# Tuning a nanobody against the antitoxin HicB

A lone cysteine sits on a strand of the antitoxin HicB from Rothia dentocariosa, within a site that also takes in a helix and several acidic residues. The binder was a 120-residue nanobody, numbered sequentially rather than by an antibody scheme. All structures and effects here came from computer prediction, and real binding may differ.

Target (possibly a single domain): MSIPREELYTYRVEWSEEDQEFVGTVAEFPSLSCLADSSLDALSGIQQVVLQAIGILGEEGKPVPEPYRLRQEPPTHSQDRFFGW

Starting nanobody: QVQLQESGGGLVQAGGSLRLSCAASGSIRRIQIEGWYRQAPGKQRELVAHSFRGGDPEYADSVKGRFTISRDNAKNTVYLQMNSLKPEDTAVYYCNALVELSSGSVENYWGQGTQVTVSS

Backbone model:
Amino acid sequence: MSIPREELYTYRVEWSEEDQEFVGTVAEFPSLSCLADSSLDALSGIQQVVLQAIGILGEEGKPVPEPYRLRQEPPTHSQDRFFGW
Amino acid sequence: QVQLQESGGGLVQAGGSLRLSCAASGSIRRIQIEGWYRQAPGKQRELVAHSFRGGDPEYADSVKGRFTISRDNAKNTVYLQMNSLKPEDTAVYYCNALVELSSGSVENYWGQGTQVTVSS
Repeated sequence: MSIPREELYTYRVEWSEEDQEFVGTVAEFPSLSCLADSSLDALSGIQQVVLQAIGILGEEGKPVPEPYRLRQEPPTHSQDRFFGW
Repeated sequence: QVQLQESGGGLVQAGGSLRLSCAASGSIRRIQIEGWYRQAPGKQRELVAHSFRGGDPEYADSVKGRFTISRDNAKNTVYLQMNSLKPEDTAVYYCNALVELSSGSVENYWGQGTQVTVSS
């Protein structure tokens, strides 16, 4: 299954008491955020910001952050990483 | 709802400097990504400089060390300081911005372009 990379990033939407709005953030791009009146718009907004950021990095040949959910962490009982079955 | 307007272009001799401005008007909460592009006659538009909100600016190799992108958030204005200009910098320069609107929508806008002509 081929899922677009930006859909695999770790997004959060939280209410900000300071801003009196919902804030959308993404773990892999810590400096990016998007505020909105609804949680759906905050999520949609931050996803669009990330999509454009990925496009620009790609055009420059620069690395795009790897989604945290794709990184292998050694579990207590399983084999190790991709190359160390 | 949002308009980007470039200014500051013109004719300048090689070795000279220009400062381009791109003023964003409308119901803008913030600029998330800003960039400058240029297009010389008969060539494709190329990225000159860009900056993510909170990130370091990046530049095309042909302009590194000569051009500086910056932003004034109070004025919703993006700048391109161009020093040590060369005839090959002659082009129409376009501002591009990914803008977070007051409504929460995120949209991409282009300016109309400003001509920069560098004579030898």

Each candidate carried one change to the parent, the best design up to that point. Residues belong to the nanobody unless marked as the target's.

## 1. Q32L in CDR1

Q32L scored below the parent, the starting design. Leucine removed the amide's capacity for hydrogen bonding, but neither version had a reliable placement on the target, so no lost contact could be blamed.

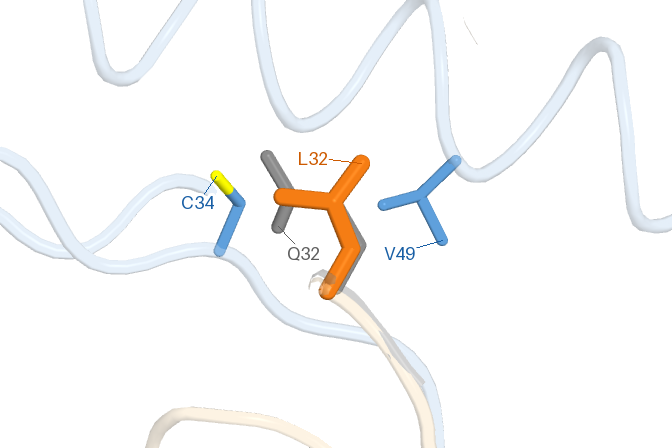
Q32L near target C34 and V49, with the old binder laid onto the new pose (old side chain gray, new one orange, target residues blue). In every panel, a dashed line is a polar contact in that particular model; only those that persist from model to model count as bonds in the text.

## 2. F52G in CDR2

The predicted effect of F52G was negative. Glycine removed an aromatic ring and made the backbone more flexible. Either might have mattered, but the pose was uncertain both before and after.

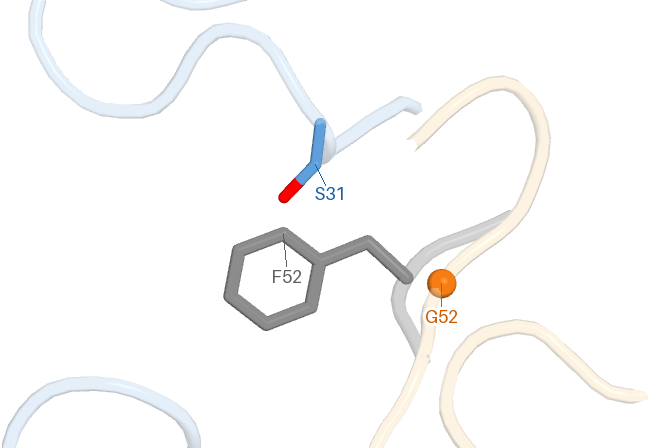
F52G near target S31, with the old binder superimposed on the new pose.

## 3. G55A in CDR2

G55A left predicted binding essentially unchanged. Alanine added a methyl group and restricted the backbone, without settling the nanobody's position.

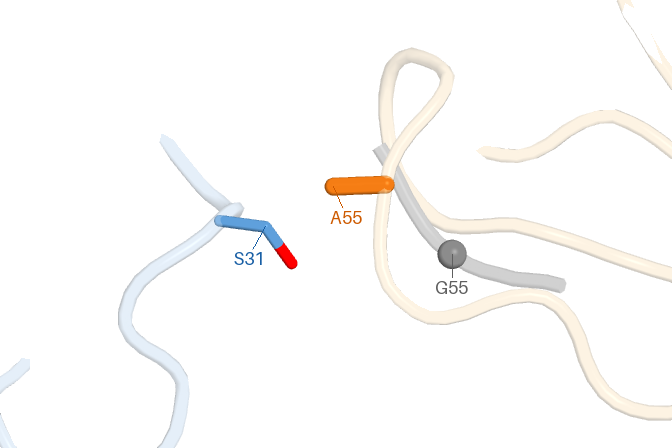
G55A shown with target S31.

## 4. R29Y in CDR1

With R29Y, the candidate scored level with the parent. An aromatic ring replaced a positive charge, and neither version docked convincingly.

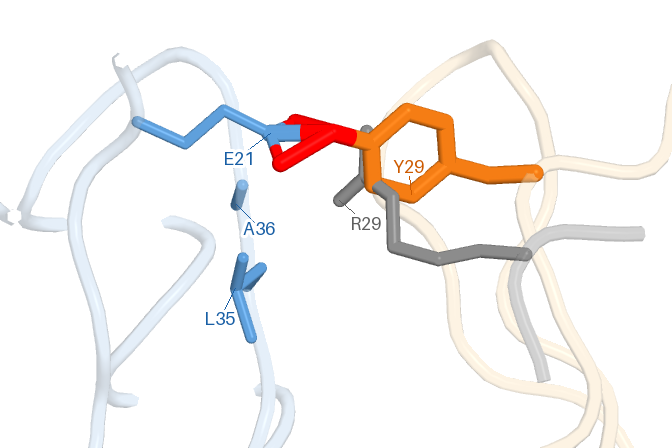
R29Y beside target E21, L35 and A36.

## 5. R53Q in CDR2

R53Q was computed to be roughly neutral. Unlike the parent, this candidate had readable contacts: Q53 hydrogen-bonded to target S33, including its backbone. These brought no overall advantage, and R53 stayed.

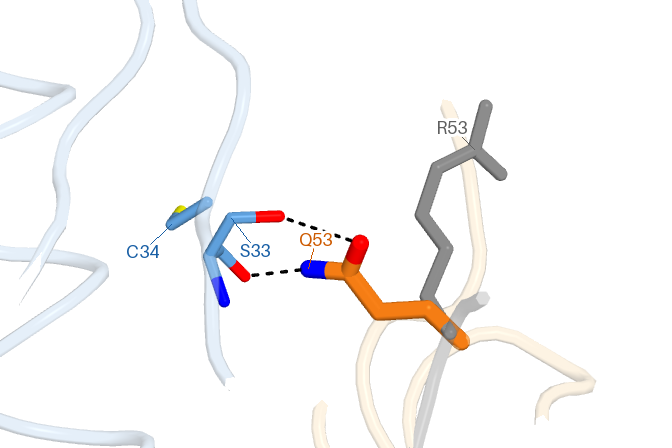
R53Q near target S33 and C34, with the old binder overlaid on the new pose.

## 6. S103T in CDR3

The predicted effect of S103T was negligible. Threonine kept the hydroxyl and added a methyl group, and the pose remained unresolved.

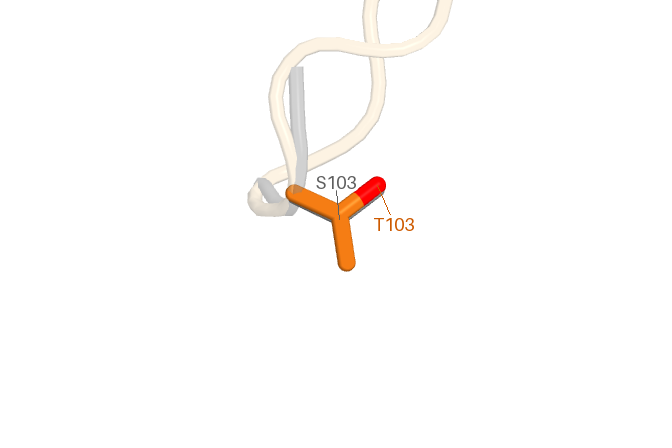
S103T, with the old binder laid onto the new pose and no target residue near enough to draw.

## 7. E100Y in CDR3

Predicted binding was about the same with E100Y. Trading a negative charge for a large ring still gave no dependable pose.

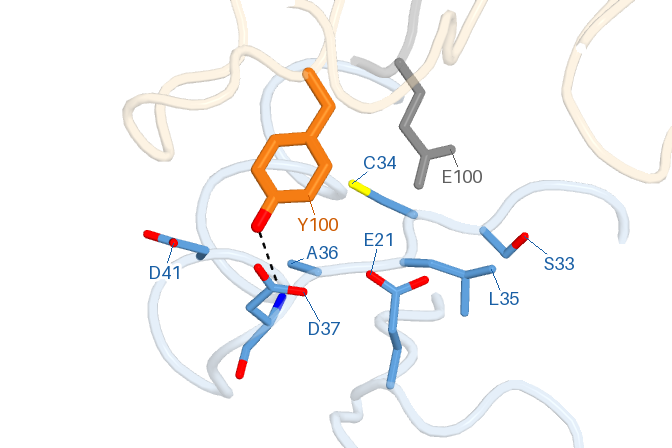
E100Y with target residues including C34, L35, D37 and D41.

## 8. H50W in CDR2

H50W scored neither above nor below the parent to any real degree. With both versions poorly placed, this said little about whether tryptophan could fit a formed interface.

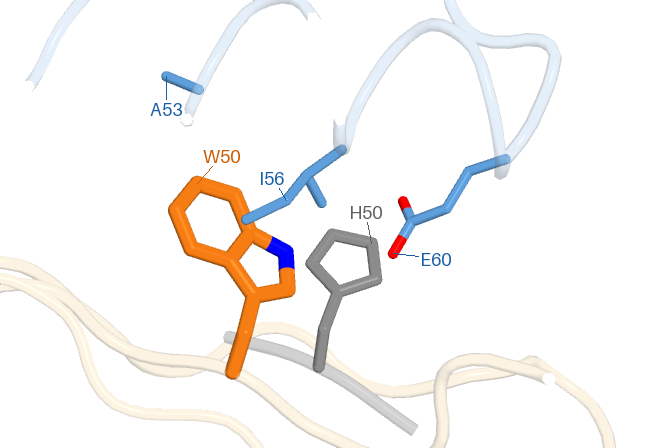
H50W near target A53, I56 and E60.

## 9. L98T in CDR3

L98T was predicted to boost binding, and this candidate became the parent. The previously uncertain complex now had a defined pose, with T98 resting against Q52 on the target's helix. A shorter, more polar side chain may have suited that glutamine better, or helped CDR3 adopt a fitting shape.

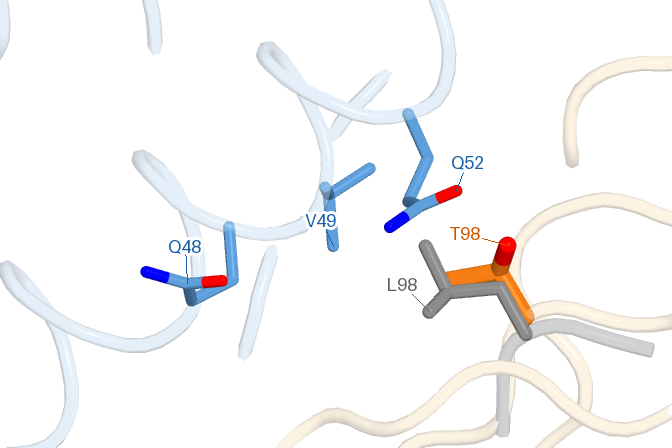
L98T alongside target Q48, V49 and Q52.

## 10. I33V in CDR1

I33V was computed to be unfavorable. Isoleucine had packed against target Q52, A53 and I56, whereas with valine the pose became unreliable. Valine is only one carbon smaller, which suggests that this helix surface needed isoleucine's full reach.

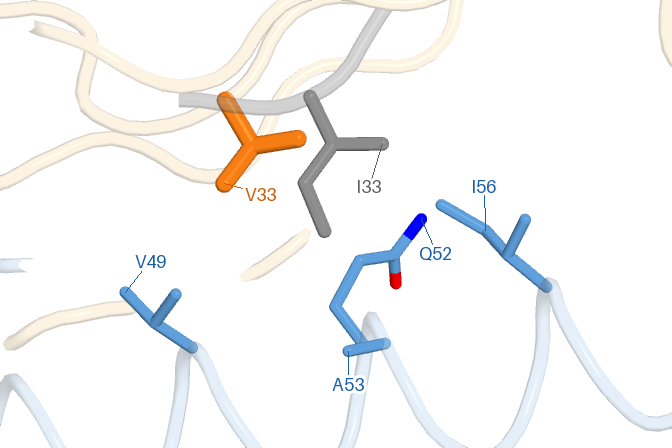
I33V facing target V49, Q52, A53 and I56.

## 11. E100N in CDR3

Predicted binding was improved by E100N, which was carried forward. Like glutamate, asparagine lay against target C34 and hydrogen-bonded to the backbone of target L35. The gains came in CDR1: R29 touched target E21 and formed a salt bridge with target D37, while R30 formed one with target D19. A shorter, uncharged residue plausibly let the nanobody sit better on this acidic surface while keeping the backbone bond.

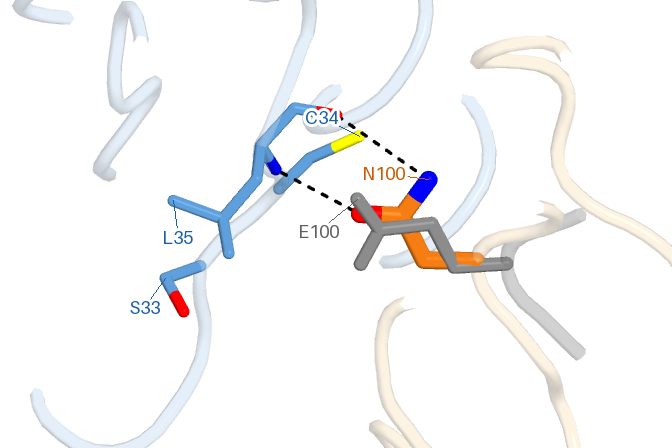
E100N next to target S33, C34 and L35.

## 12. R30W in CDR1

R30W was predicted to diminish binding sharply. Arginine had made a salt bridge with target D19, hydrogen-bonded to target S33 and leaned on target L35. Tryptophan touched target E21 and L35 but kept neither polar bond.

Packing was also lost between R29 and target E21, Q32 and target S33, and F52 and target F29. The arginine therefore seemed to anchor more than its immediate surroundings.

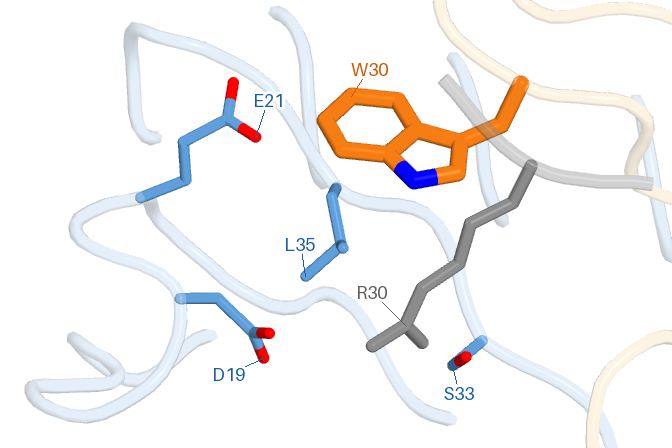
R30W among target D19, E21, S33 and L35.

## 13. G104L in CDR3

G104L scored far below the parent. Glycine had only grazed target C34 and L35, yet leucine left the complex without a trustworthy pose. There may have been no room for a side chain, or the loop may have needed a backbone shape that glycine adopts easily.

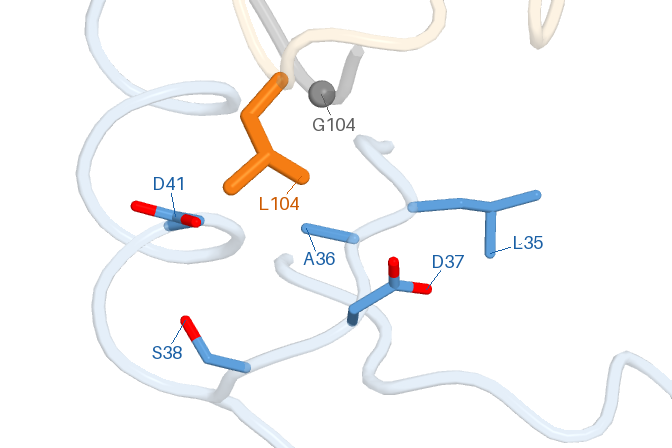
G104L laid onto the earlier design's pose, near target L35, A36, D37, S38 and D41.

## 14. N100F in CDR3

The predicted effect of N100F was strongly negative. Asparagine's fit against target C34 and the L35 backbone gave way to an uncertain pose. Phenylalanine is bulkier and its side chain cannot make ordinary hydrogen bonds, so a compact polar group probably suited this strand better. Tyrosine had been neutral here, but in a parent with no settled pose to lose.

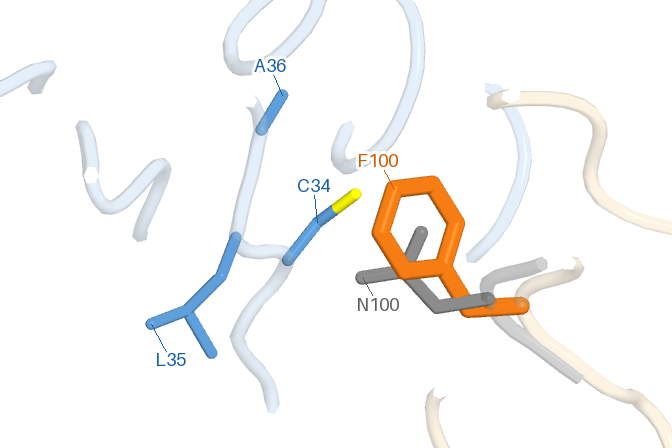
N100F beside target C34, L35 and A36.

## 15. Q32L in CDR1

Applied to the current parent, Q32L reduced predicted binding. Glutamine had hydrogen-bonded to the backbone of target S33 and packed against target S33 and V49; leucine kept only the V49 contact. R30 also lost its salt bridge with target D19, and F52 its contact with target F29. Together with the first candidate, this suggested a need for the amide that a nonpolar side chain of similar size could not meet.

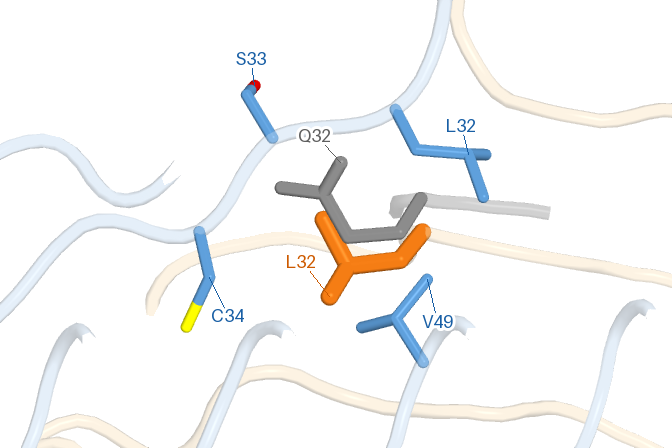
Q32L with target L32, S33, C34 and V49.

## 16. H50R in CDR2

H50R was computed to be unfavorable. Histidine had nestled against target I56 and E60 and hydrogen-bonded to the latter. Arginine formed a salt bridge with target E60, which also gained a hydrogen bond from framework Y37, but it brought its positive charge close to target K62.

In CDR1, R29 lost contact with target E21, R30 its salt bridge with target D19, and Q32 its packing on target S33. Repulsion and poorer packing likely outweighed the new bonds.

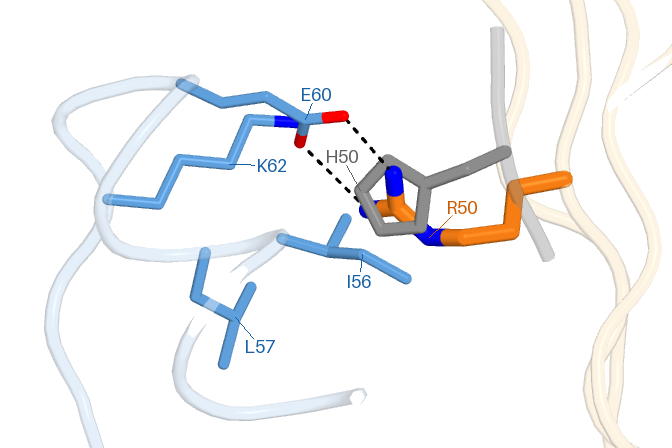
H50R near target I56, L57, E60 and K62.

## 17. D56E in CDR2

D56E scored above the parent and was kept. Aspartate had hydrogen-bonded to target S31, while the longer glutamate made no lasting target contact. Instead, the R53 backbone bonded to target S31, and N108 gained a hydrogen bond to target Q52. The benefit appeared indirect, perhaps because releasing the serine let the loop's backbone engage it.

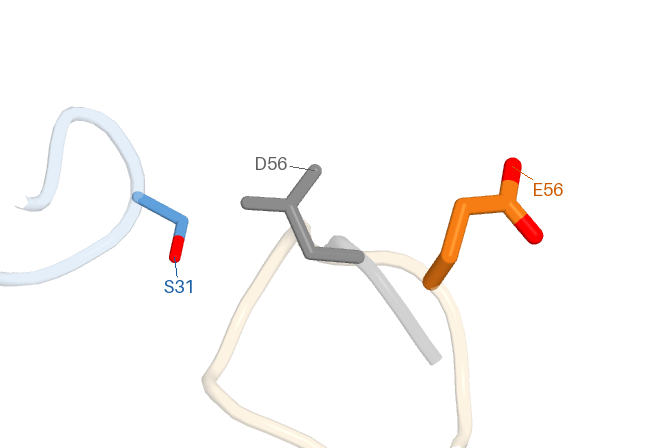
D56E shown with target S31.

## 18. S103R in CDR3

The predicted effect of S103R was positive, and it was retained. Serine had made no consistent target contact, whereas arginine reached target D37 and formed a salt bridge. Length and charge, both missing from the earlier threonine, probably made the difference.

I33 also regained contact with target I56, and the F52 backbone hydrogen-bonded to target S31. In exchange, R29 let go of target L35 and D37, and N108 lost its bond to target Q52.

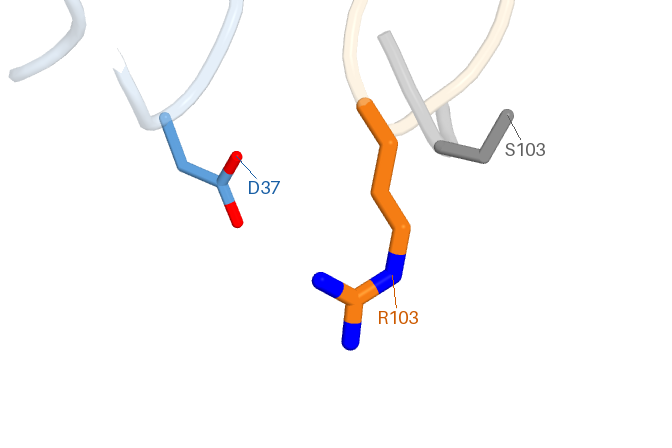
S103R with target D37.

## The final design

The best design combined D56E, L98T, E100N and S103R. It scored far above the start and had a confidently predicted interface.

Final nanobody: QVQLQESGGGLVQAGGSLRLSCAASGSIRRIQIEGWYRQAPGKQRELVAHSFRGGEPEYADSVKGRFTISRDNAKNTVYLQMNSLKPEDTAVYYCNATVNLSRGSVENYWGQGTQVTVSS

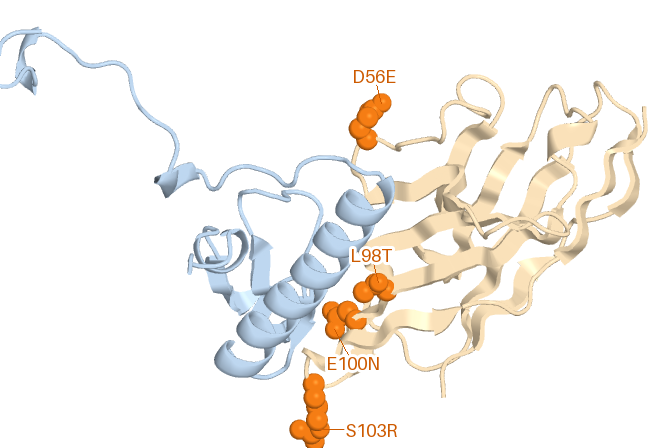
The whole final complex, with the target pale blue, the binder pale orange and side chains that differ from the start as orange spheres.

## What this target wants from a binder

The predictions favored arginines facing the target's acidic patch: R30 paired with target D19, and R103 with target D37. R29 also ended up paired with target E21, though its replacement was only tried before a pose emerged.

Near the cysteine, they favored neutral amides that bond to the target's backbone, with Q32 at target S33 and N100 at target L35. Glycine was preferred over leucine at binder position 104.

Along the target's helix, the preference was for close packing. I33 covered target V49, Q52, A53 and I56, T98 met target Q52, and H50 met target I56 and E60. F52 lay against target F29, L32, A53 and L57, and its backbone bonded to target S31, a serine apparently better left free of an aspartate at binder position 56. Further contacts, never varied, joined V106 to target G45, Q48 and V49, L47 to target E60, and E58 to target K62.

The predictions argued against shrinking I33 or F52, putting bulky hydrophobic residues at binder positions 30, 100 or 104, removing the Q32 amide, or placing arginine at binder position 50 beside target K62.